An antibody Fv against bacterial DOPA 4,5-dioxygenase

An arginine on a surface loop marks this site on bacterial DOPA 4,5-dioxygenase. The starting antibody Fv meets it with glutamates from both its heavy and light chains, while other binder residues lie along the same loop and reach toward a cluster of target histidines. All structures and outcomes here are computed predictions, with no measured affinities behind them.

Target sequence: MMKEDTINIVGFHAHIYFDADNRDAAARVREGLTQFEVQLGRWHDKPIGPHPQAMYQVAFLPDQFGKVVPWLMLNREGLDILIHPETGDDVADHTKHSLWLGEKLELNVEFLRPRTANASLRSIRAQGEGVTPE

Starting design: VH: EVQLVESGGGLVQPGRSLRLSCAASGFTFSTYDMNWVRQAPGKGLEWVSGIDSQYGFISYADSVQGRFTISRDNGKNSLYLQMNSLRAEDTALYFCAKEKWVLGGGPYMGVWGQGTMVTVSS VL: QSELTQPRSVSGSPGQSVTISCTGSSSNIGGDNDVHWYQQHPGKAPKLLISGNSYRASGVPDRFSGSKSGNTASLTISGLQAEDEADYYCQSYDSNTNREVFGTGTDVTVL

The predicted pose of the binder on its target:
């Protein structure tokens, strides 16, 4: 059986889902994530794109996966989290390639379109812009 | 060197259409969120529209919703703004802006072009 | 609310401090999304001054400082200099409408 090569993974996204009742937990998780080399996206208090509820995105390169994901497993405070690779196939990345912590949410996959894999985190690391490890 | 060069501005009559282009260079265009921001003569900045790099998700200011269409062509490193049903109040210098971000902060408009002027007048 | 409110103008003599306020709502400045500040000299594109509420962009002198409390962000220019004469804009993101929002702009005059 042919396997996909992980070299095609240019990065990962985590989506931290929340609602009005647990937004404070999402804020605590976000603060903890600042210890890693991650890109913290904007807060969305209303659904956007494929996401069925409020969330924010966290983007990171493959060398952060072994730090960020185990930390989220221990510290998510019951929040549901989608983790997916960036391979250039957004539909597959949000479906068959996805990893869920907590409850799997039903995504609006009709918003997903094929595109080139996101390389913005590599650009940030190579240029030294915007991320200060602590 | 990161550069953004807008083009396609000009003088047009009300009700007509115009298409703006923004040519990007010096970075991997396909991986960055992009925005159009306009500035009417002697006035402040007004965000017009944005398009994300991941989903192609698009948002518009209320003032242009239904009349303007943002798009991108990652193969040509270009951002576009199709402006239909132009009105006098759309007269402005139109900037293309590339998002950046820093640790502890959200995305911001880190690189701007010099703008292309659109004048809507009889 | 498609704009953040800034004073129309502020002025100061060289060496003095001026503070520019930027007021929004609980879904933008009063929320958890950051406030950014841009400087614009006449005829030029805006340039980032402060990101993430208080982080100075590369090359920005430490006489520029930013802060945020409640629904209001502030930019302070201490030790005002002639080259600081420009327009200043705050910018945030509205988490309910999922739209970018700029402030109304402040004209800083150095007397």
């Amino acid at each position: 059986m042919m396997k996909e090569d992980t070299i095609n993974i240019v990065g990962f996204h985590a989506h931290i889902y929340f609602d009005a009742d647990n937004r404070d937990a999402a804020a605590r998780v976000r603060e903890g994530l600042t210890q890693f080399e991650v890109q913290l996206g904007r807060w969305h208090d209303k659904p956007i794109g494929p996401h069925p509820q409020a969330m924010y995105q966290v983007a990171f390169l493959p060398d952060q996966f072994g730090k960020v994901v185990p930390w989220l497993m221990l510290n998510r405070e019951g929040l549901d989290i989608l983790i997916h690779p960036e391979t250039g196939d957004d539909v597959a990345d949000h479906t068959k390639h996805s990893l869920w912590l907590g409850e799997k949410l039903e995504l609006n996959v009709e918003f997903l379109r094929p595109r080139t894999a996101n390389a913005s985190l590599r650009s940030i690391r190579a240029q030294g812009e915007g991320v200060t490890p602590e | 060197e990161v550069q953004l060069v807008e083009s396609g501005g000009g003088l047009v009559q009300p009700g007509r259409s115009l298409r703006l282009s923004c040519a990007a260079s010096g970075f991997t265009f396909s991986t960055y969120d992009m925005n159009w921001v306009r500035q009417a003569p002697g006035k402040g900045l007004e965000w017009v529209s944005g398009i994300d790099s991941q989903y192609g998700f698009i948002s518009y200011a209320d003032s242009v919703q239904g009349r303007f269409t943002i798009s991108r062509d990652n193969g040509k490193n270009s951002l576009y703004l199709q402006m239909n049903s132009l009105r006098a109040e759309d007269t402005a210098l139109y900037f293309c802006a590339k998002e950046k971000w820093v640790l502890g902060g959200g995305p911001y408009m880190g690189v701007w072009g010099q703008g292309t002027m659109v004048t809507v007048s009889s | 609310q498609s704009e953040l409110t800034q004073p129309r103008s502020v002025s100061g003599s060289p060496g003095q401090s001026v503070t520019i306020s930027c007021t929004g709502s609980s879904s933008n400045i009063g929320g958890d999304n950051d406030v950014h500040w841009y400087q614009q000299h006449p005829g030029k594109a805006p340039k980032l001054l402060i990101s993430g509420n208080s982080y100075r962009a590369s090359g920005v002198p430490d006489r520029f400082s930013g802060s945020k409390s409640g629904n209001t962000a502030s930019l302070t220019i201490s030790g005002l200099q002639a080259e600081d004469e420009a327009d200043y804009y705050c910018q945030s993101y509205d988490s309910n409408t999922n739209r970018e929002v700029f402030g109304t702009g402040t004209d800083v005059t150095v007397l």

Numbering runs sequentially along each chain, not by an antibody scheme, and binder residues are labelled heavy or light. The arginine is target R42, and its salt-bridge partners are heavy E99 and light E100. Each mutant is made from, and compared with, the best design so far, called the template.

1. The first mutant combines heavy F57W in CDR-H2, heavy L103H in CDR-H3 and light S95T in CDR-L3. The phenylalanine rests on target I48 and G49, the leucine grazes target V38 and P133, and the serine lies against target W43 and D45, hydrogen-bonding to D45 through both side chain and backbone. The mutant underperforms by a wide margin in silico. No reliable pose emerges, and the loss cannot be assigned to any one swap.

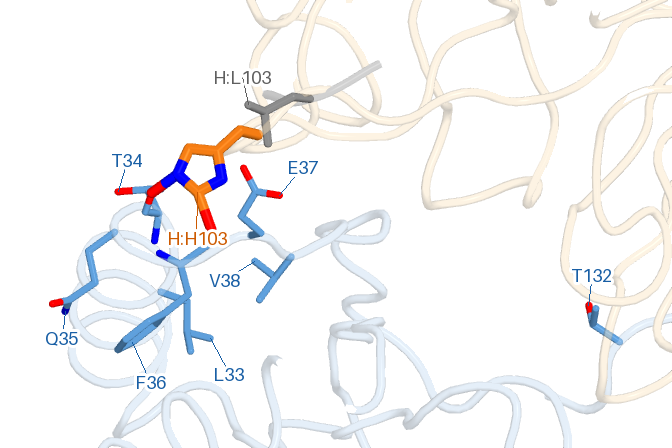
Heavy L103H is shown near target F36, E37, V38 and T132, with the old side chain gray, the new one orange and target residues blue. Throughout, dashed lines are the polar contacts of just the one model drawn; some don't hold up in repeat predictions, and the text doesn't count them.

2. Light N33D changes a CDR-L1 asparagine that sits against target R42 and W43 and hydrogen-bonds to the W43 backbone. This swap alone is predicted to destabilize the complex severely, and its binding geometry is uncertain. An acid beside an arginine might seem attractive, but aspartate lacks the amide that lets asparagine donate a hydrogen bond. If the partner is the backbone carbonyl, the swap probably replaces that bond with a repulsion between oxygens.

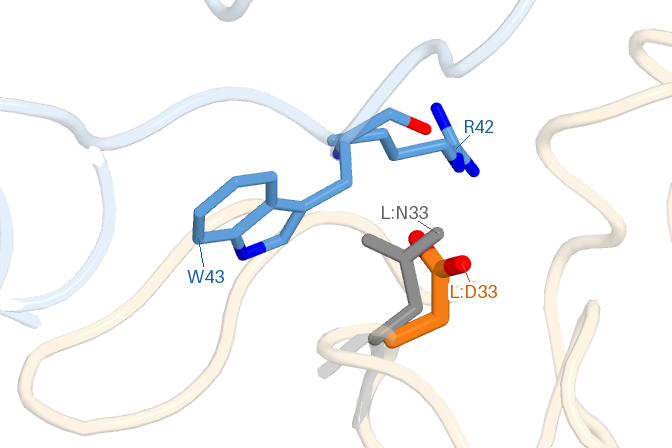
Light N33D, laid onto the template's pose, appears beside target R42 and W43.

3. Heavy Y32H in CDR-H1 and heavy V102N in CDR-H3 accompany light Y93L in CDR-L3. Heavy Y32 only brushes target S123, as heavy V102 does target G130 and V131, whereas light Y93 presses on target R42 and H44 and hydrogen-bonds to H44. In silico, the combination greatly underperforms the template. Removal of the well-connected light-chain tyrosine is a plausible cause, but there is neither a dependable pose nor a single-swap mutant to confirm it.

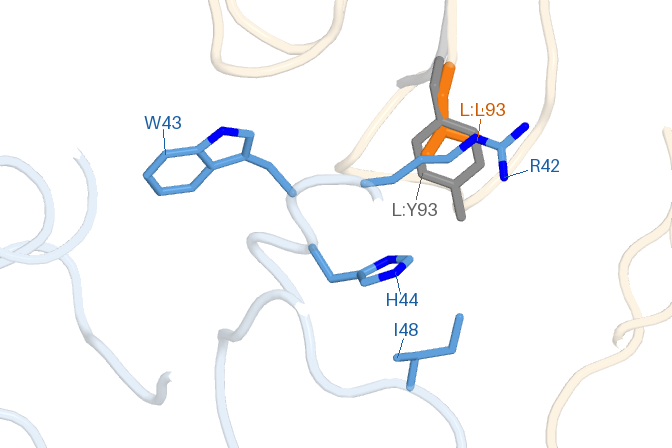
Light Y93L is overlaid on the template's pose among target R42, W43, H44 and I48.

4. Heavy W101R puts arginine in place of a CDR-H3 tryptophan that leans on target Q39. The swap is predicted to destabilize the complex, so the template stays. Arginine still reaches Q39, which suggests that contact alone is insufficient. A flexible, charged side chain may be a poor substitute for the broad, rigid face of an indole.

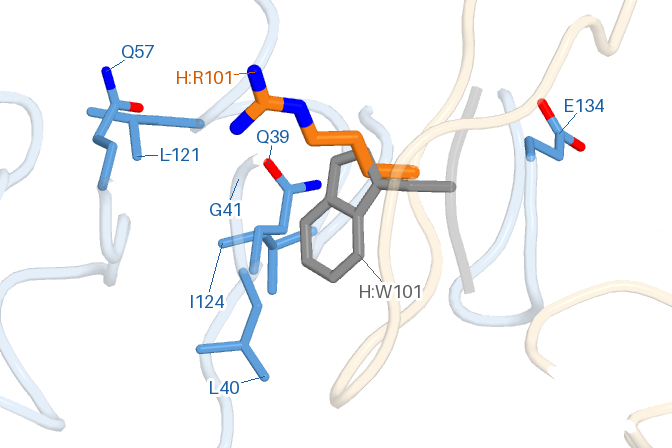
Heavy W101R is drawn with target Q39, L40, G41 and Q57.

5. Heavy W101L replaces the same tryptophan, the neighbor of target Q39, with a smaller aliphatic residue. This mutant underperforms drastically in silico and cannot be placed on the target with confidence. Hydrophobic character apparently does not suffice. Read beside the milder loss with arginine, the result suggests a need for reach and a flat surface, which arginine partly supplies and leucine lacks.

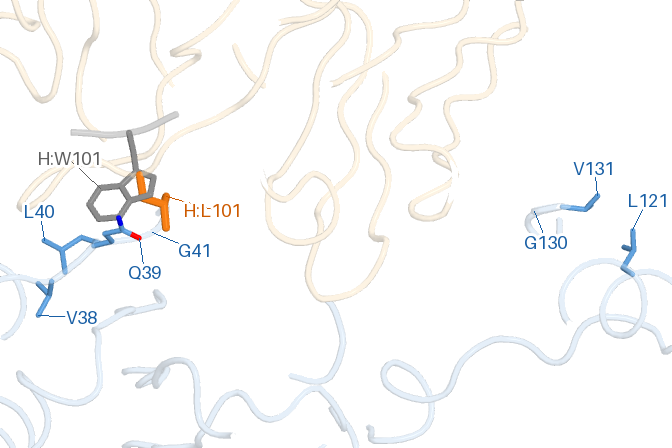
Heavy W101L is shown with target V38, Q39, L40 and G41.

6. Heavy Y55L alters a CDR-H2 tyrosine that hydrogen-bonds to target H15, H51 and H94 and nestles against target P50, H94 and L112. Predicted stability is essentially unchanged, and the tyrosine is retained. Leucine makes only glancing contacts in this pocket, and as the pose shifts, heavy Q54 loses its backbone hydrogen bond to target R115 and heavy F57 leaves target G49. The contacts do not explain why these losses cost so little.

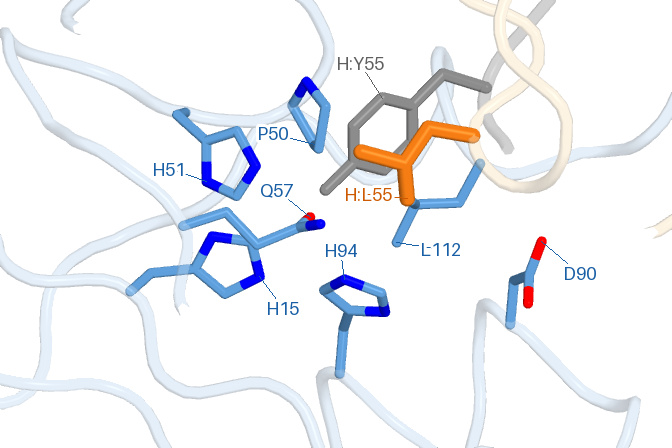
Heavy Y55L appears among target H15, P50, H51, H94 and L112.

7. Heavy F57I exchanges the CDR-H2 ring lying over target I48 and G49 for a branched aliphatic side chain. The mutant outperforms the template in silico and takes its place. Isoleucine covers the same target residues, while light Y93 loses its hydrogen bond to target H44. A more compact hydrophobe may fit this stretch of loop better, although the contacts show no obvious source of gain.

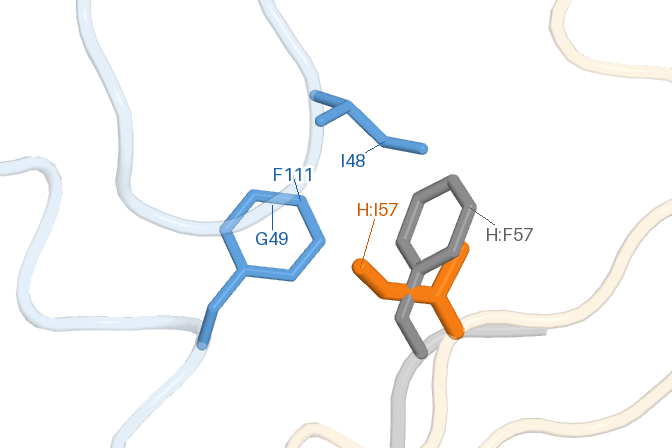
Heavy F57I is seen with target I48, G49 and F111.

8. Heavy Y108L in CDR-H3 is combined with light D32P in CDR-L1 and light S95M. In the template, the tyrosine contacts target E134, and the aspartate forms a salt bridge with target R23 while touching target W43. The serine lies along target W43, H44 and D45, with its hydrogen bonds to D45 intact. Together the swaps are predicted to destabilize the complex, and none is kept. Leucine finds no lasting partner, while proline and methionine keep some packing but lose the salt bridge and the D45 hydrogen bonds, respectively. Any of these losses could contribute.

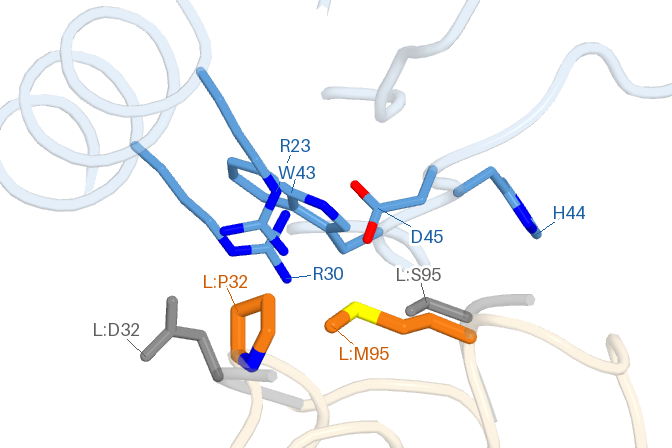
Light S95M and D32P are shown with target R23, W43, H44 and D45.

9. Heavy L103M introduces a longer, unbranched side chain at a CDR-H3 position that now rests on target E37 and V38. The mutant performs about level with the template in silico and is not carried forward. Methionine keeps the same neighbors, and in a shifted pose heavy S53 gains a backbone hydrogen bond to target R115 and heavy W101 reaches target L40. The position seems to accept either of these similar hydrophobes.

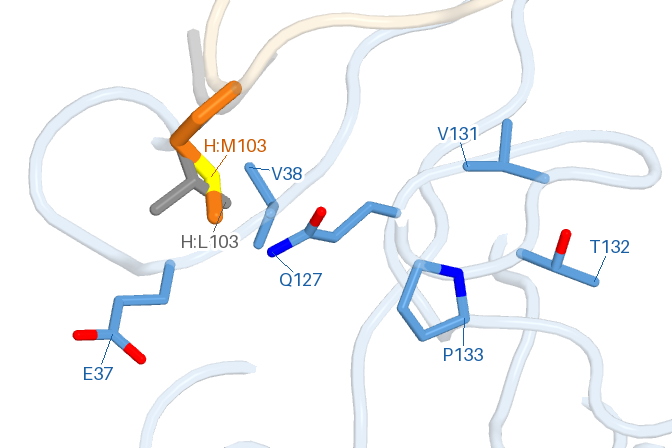
Heavy L103M is drawn near target E37, V38, Q127 and V131.

10. Light S95G removes the side chain that touches target W43, H44 and D45 and hydrogen-bonds to D45. The swap is predicted to stabilize the complex and joins heavy F57I in the template. Glycine preserves the backbone-to-backbone bond with D45, and light Y93 regains its hydrogen bond to target H44. The main chain may therefore be what matters here, with glycine letting CDR-L3 settle more comfortably. The threonine and methionine mutants fit this reading, though both carry other swaps.

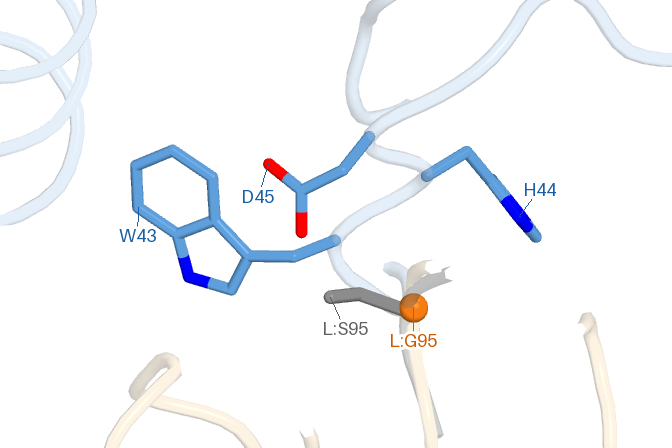
Light S95G appears alongside target W43, H44 and D45.

11. Heavy G56A in CDR-H2 comes with heavy G106P and P107R in CDR-H3. The glycines lightly touch target R115 and L40, respectively, and the proline sits against target R42. The mutant underperforms in silico. Neither glycine replacement holds a steady contact, and the new arginine merely skims target Q39 and R42. The pose moves, adding contacts with target Q39, K46 and P47 but loosening heavy Y55 from target H51 and H94 and heavy W101 from target G41. Positive charge beside R42 or altered backbone freedom could be responsible, but their effects cannot be separated.

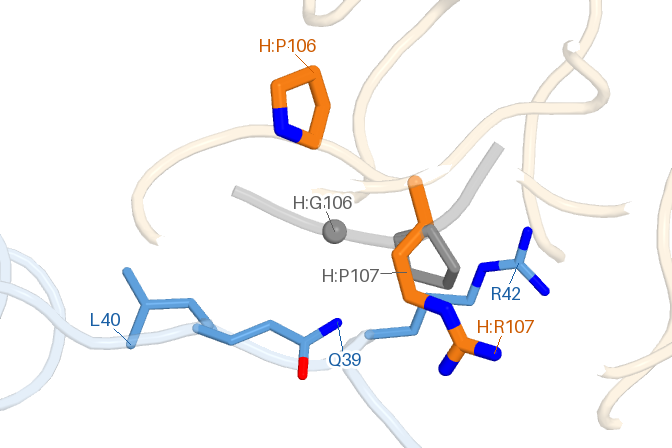
Heavy P107R and G106P are shown with target Q39, L40 and R42.

12. Heavy D33I in CDR-H1 and heavy E99I in CDR-H3 are made together with light G95T. The aspartate lies at the fringe of target R42, the glutamate forms a salt bridge with it, and the glycine bonds to the target D45 backbone. These swaps are predicted to destabilize the complex greatly, leaving no trustworthy pose. Replacing acids around an arginine with hydrocarbon probably leaves its charge poorly compensated. However, threonine at light 95 also occurs in mutant 1 and may share the blame.

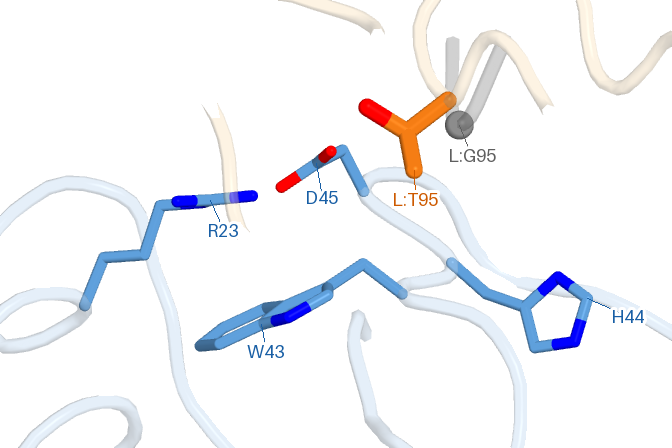
Light G95T is laid onto the template's pose near target R23, W43, H44 and D45.

13. Heavy Y55W enlarges the CDR-H2 aromatic that contacts target P50, H51, H94 and L112 and hydrogen-bonds to H51 and H94. Against the template, this mutant underperforms in silico. Tryptophan keeps the packing and extends it to target H15, but the hydrogen bonds disappear. Since leucine also gives them up without evident cost in mutant 6, the likelier problem is the bulk or shape of the indole among the histidines.

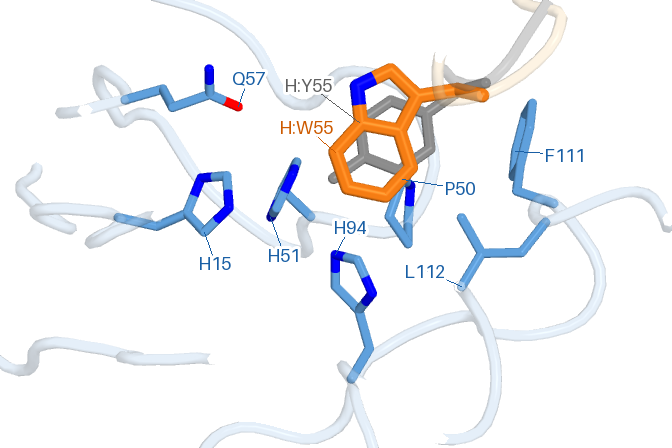
Heavy Y55W is seen among target H15, P50, H51, H94 and L112.

14. Light N98Q adds a methylene to a CDR-L3 amide that hydrogen-bonds to target H44 and rests on target I48. The change is predicted to stabilize the complex, and the mutant becomes the template. Glutamine stays on I48 but bonds to the backbone of target K46 instead of to H44, and light N96 gains a backbone hydrogen bond to K46. The extra reach appears to fasten CDR-L3 more closely along this part of the target loop.

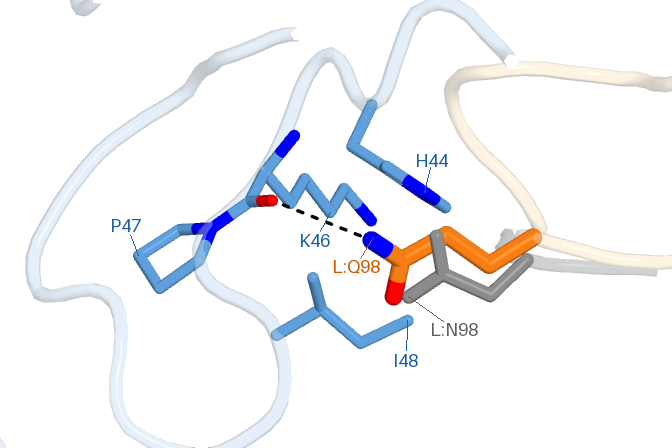
Light N98Q is drawn with target H44, K46, P47 and I48.

15. Heavy K100S in CDR-H3 is combined with light D32G and the framework swap light S51A. The lysine lies against target E129, the aspartate pairs with target R23 and touches target W43, and the framework serine has no persistent target contact. In silico the mutant outperforms the template, so all three swaps are adopted. Heavy S100 hydrogen-bonds to E129, light G32 gives up the salt bridge and only grazes W43, and light A51 stays out of contact. The new hydrogen bond or a more pliable CDR-L1 might help, but no swap can be credited individually.

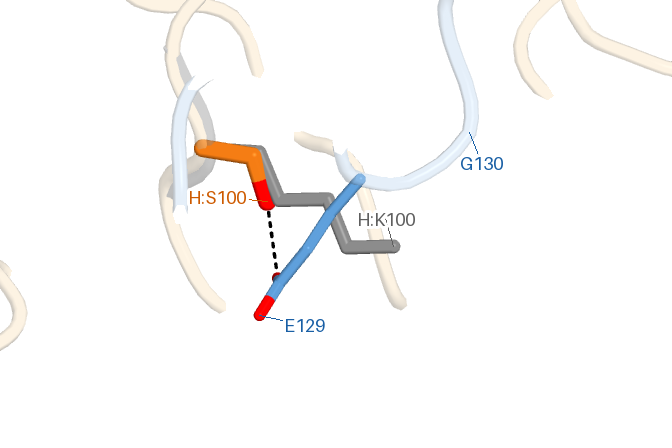
Heavy K100S is shown beside target E129 and G130.

16. Heavy Y55D places a short acid where tyrosine contacts target P50, H51 and H94 and hydrogen-bonds to the histidines. The swap is predicted to destabilize the complex and is not kept. Aspartate makes only faint contact with these residues and target F111. Leucine is similarly detached yet tolerated in an earlier template, so the penalty may come from partly burying a charge without a good partner.

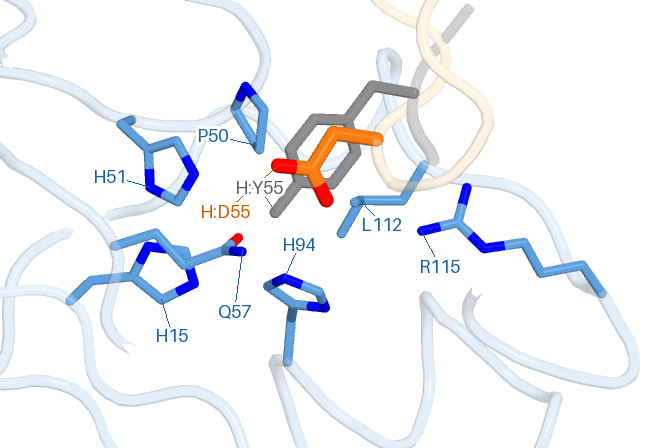
Heavy Y55D appears with target H15, P50, H51, H94 and R115.

The best design of the series is mutant 15, which far outperforms the starting design in silico. It carries heavy F57I and K100S with light D32G, S51A, S95G and N98Q.

Final design: VH: EVQLVESGGGLVQPGRSLRLSCAASGFTFSTYDMNWVRQAPGKGLEWVSGIDSQYGIISYADSVQGRFTISRDNGKNSLYLQMNSLRAEDTALYFCAKESWVLGGGPYMGVWGQGTMVTVSS VL: QSELTQPRSVSGSPGQSVTISCTGSSSNIGGGNDVHWYQQHPGKAPKLLIAGNSYRASGVPDRFSGSKSGNTASLTISGLQAEDEADYYCQSYDGNTQREVFGTGTDVTVL

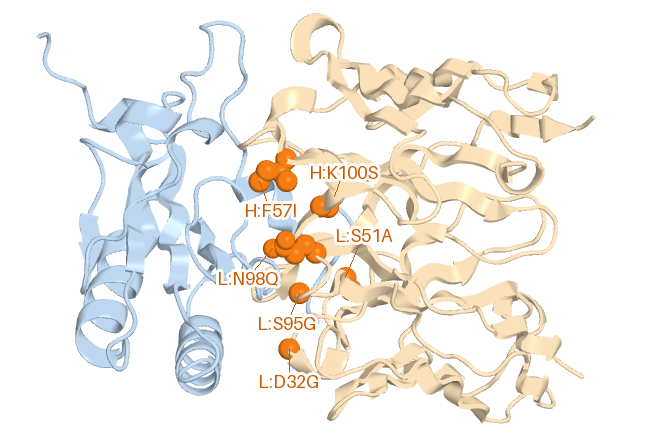
The whole final complex is shown with the target pale blue, the binder pale orange and the side chains that differ from the start as orange spheres.

The predictions favor a binder that follows the target loop from V38 to H51 and surrounds target R42 with complementary groups: acids at heavy 99 and light 100, proline at heavy 107 and tyrosine at light 93. Support for this arrangement comes from modelled contacts and combined swaps. Single swaps argue more directly for tryptophan at heavy 101, which finally covers target Q39 to G41, and for asparagine at light 33 against the target W43 backbone.

Much of the modelled recognition involves the main chain. Glycines at heavy 104 to 106 bond to the backbone of target V38 and L40, and the favored glycine at light 95 and glutamine at light 98 engage that of target D45 and K46. Isoleucine is preferred at heavy 57 over target I48. Tyrosine suits heavy 55 among the target histidines, with leucine tolerated, and heavy 103 accepts leucine or methionine. Serine at heavy 100, facing target E129, is favored as part of a combination that also dispenses with the salt bridge to target R23.

The same predictions discourage an acid at light 33 or heavy 55, tryptophan at heavy 55, and leucine or arginine at heavy 101. With less certainty, they also weigh against larger side chains at light 95 and against removing negative charge or adding positive charge around target R42.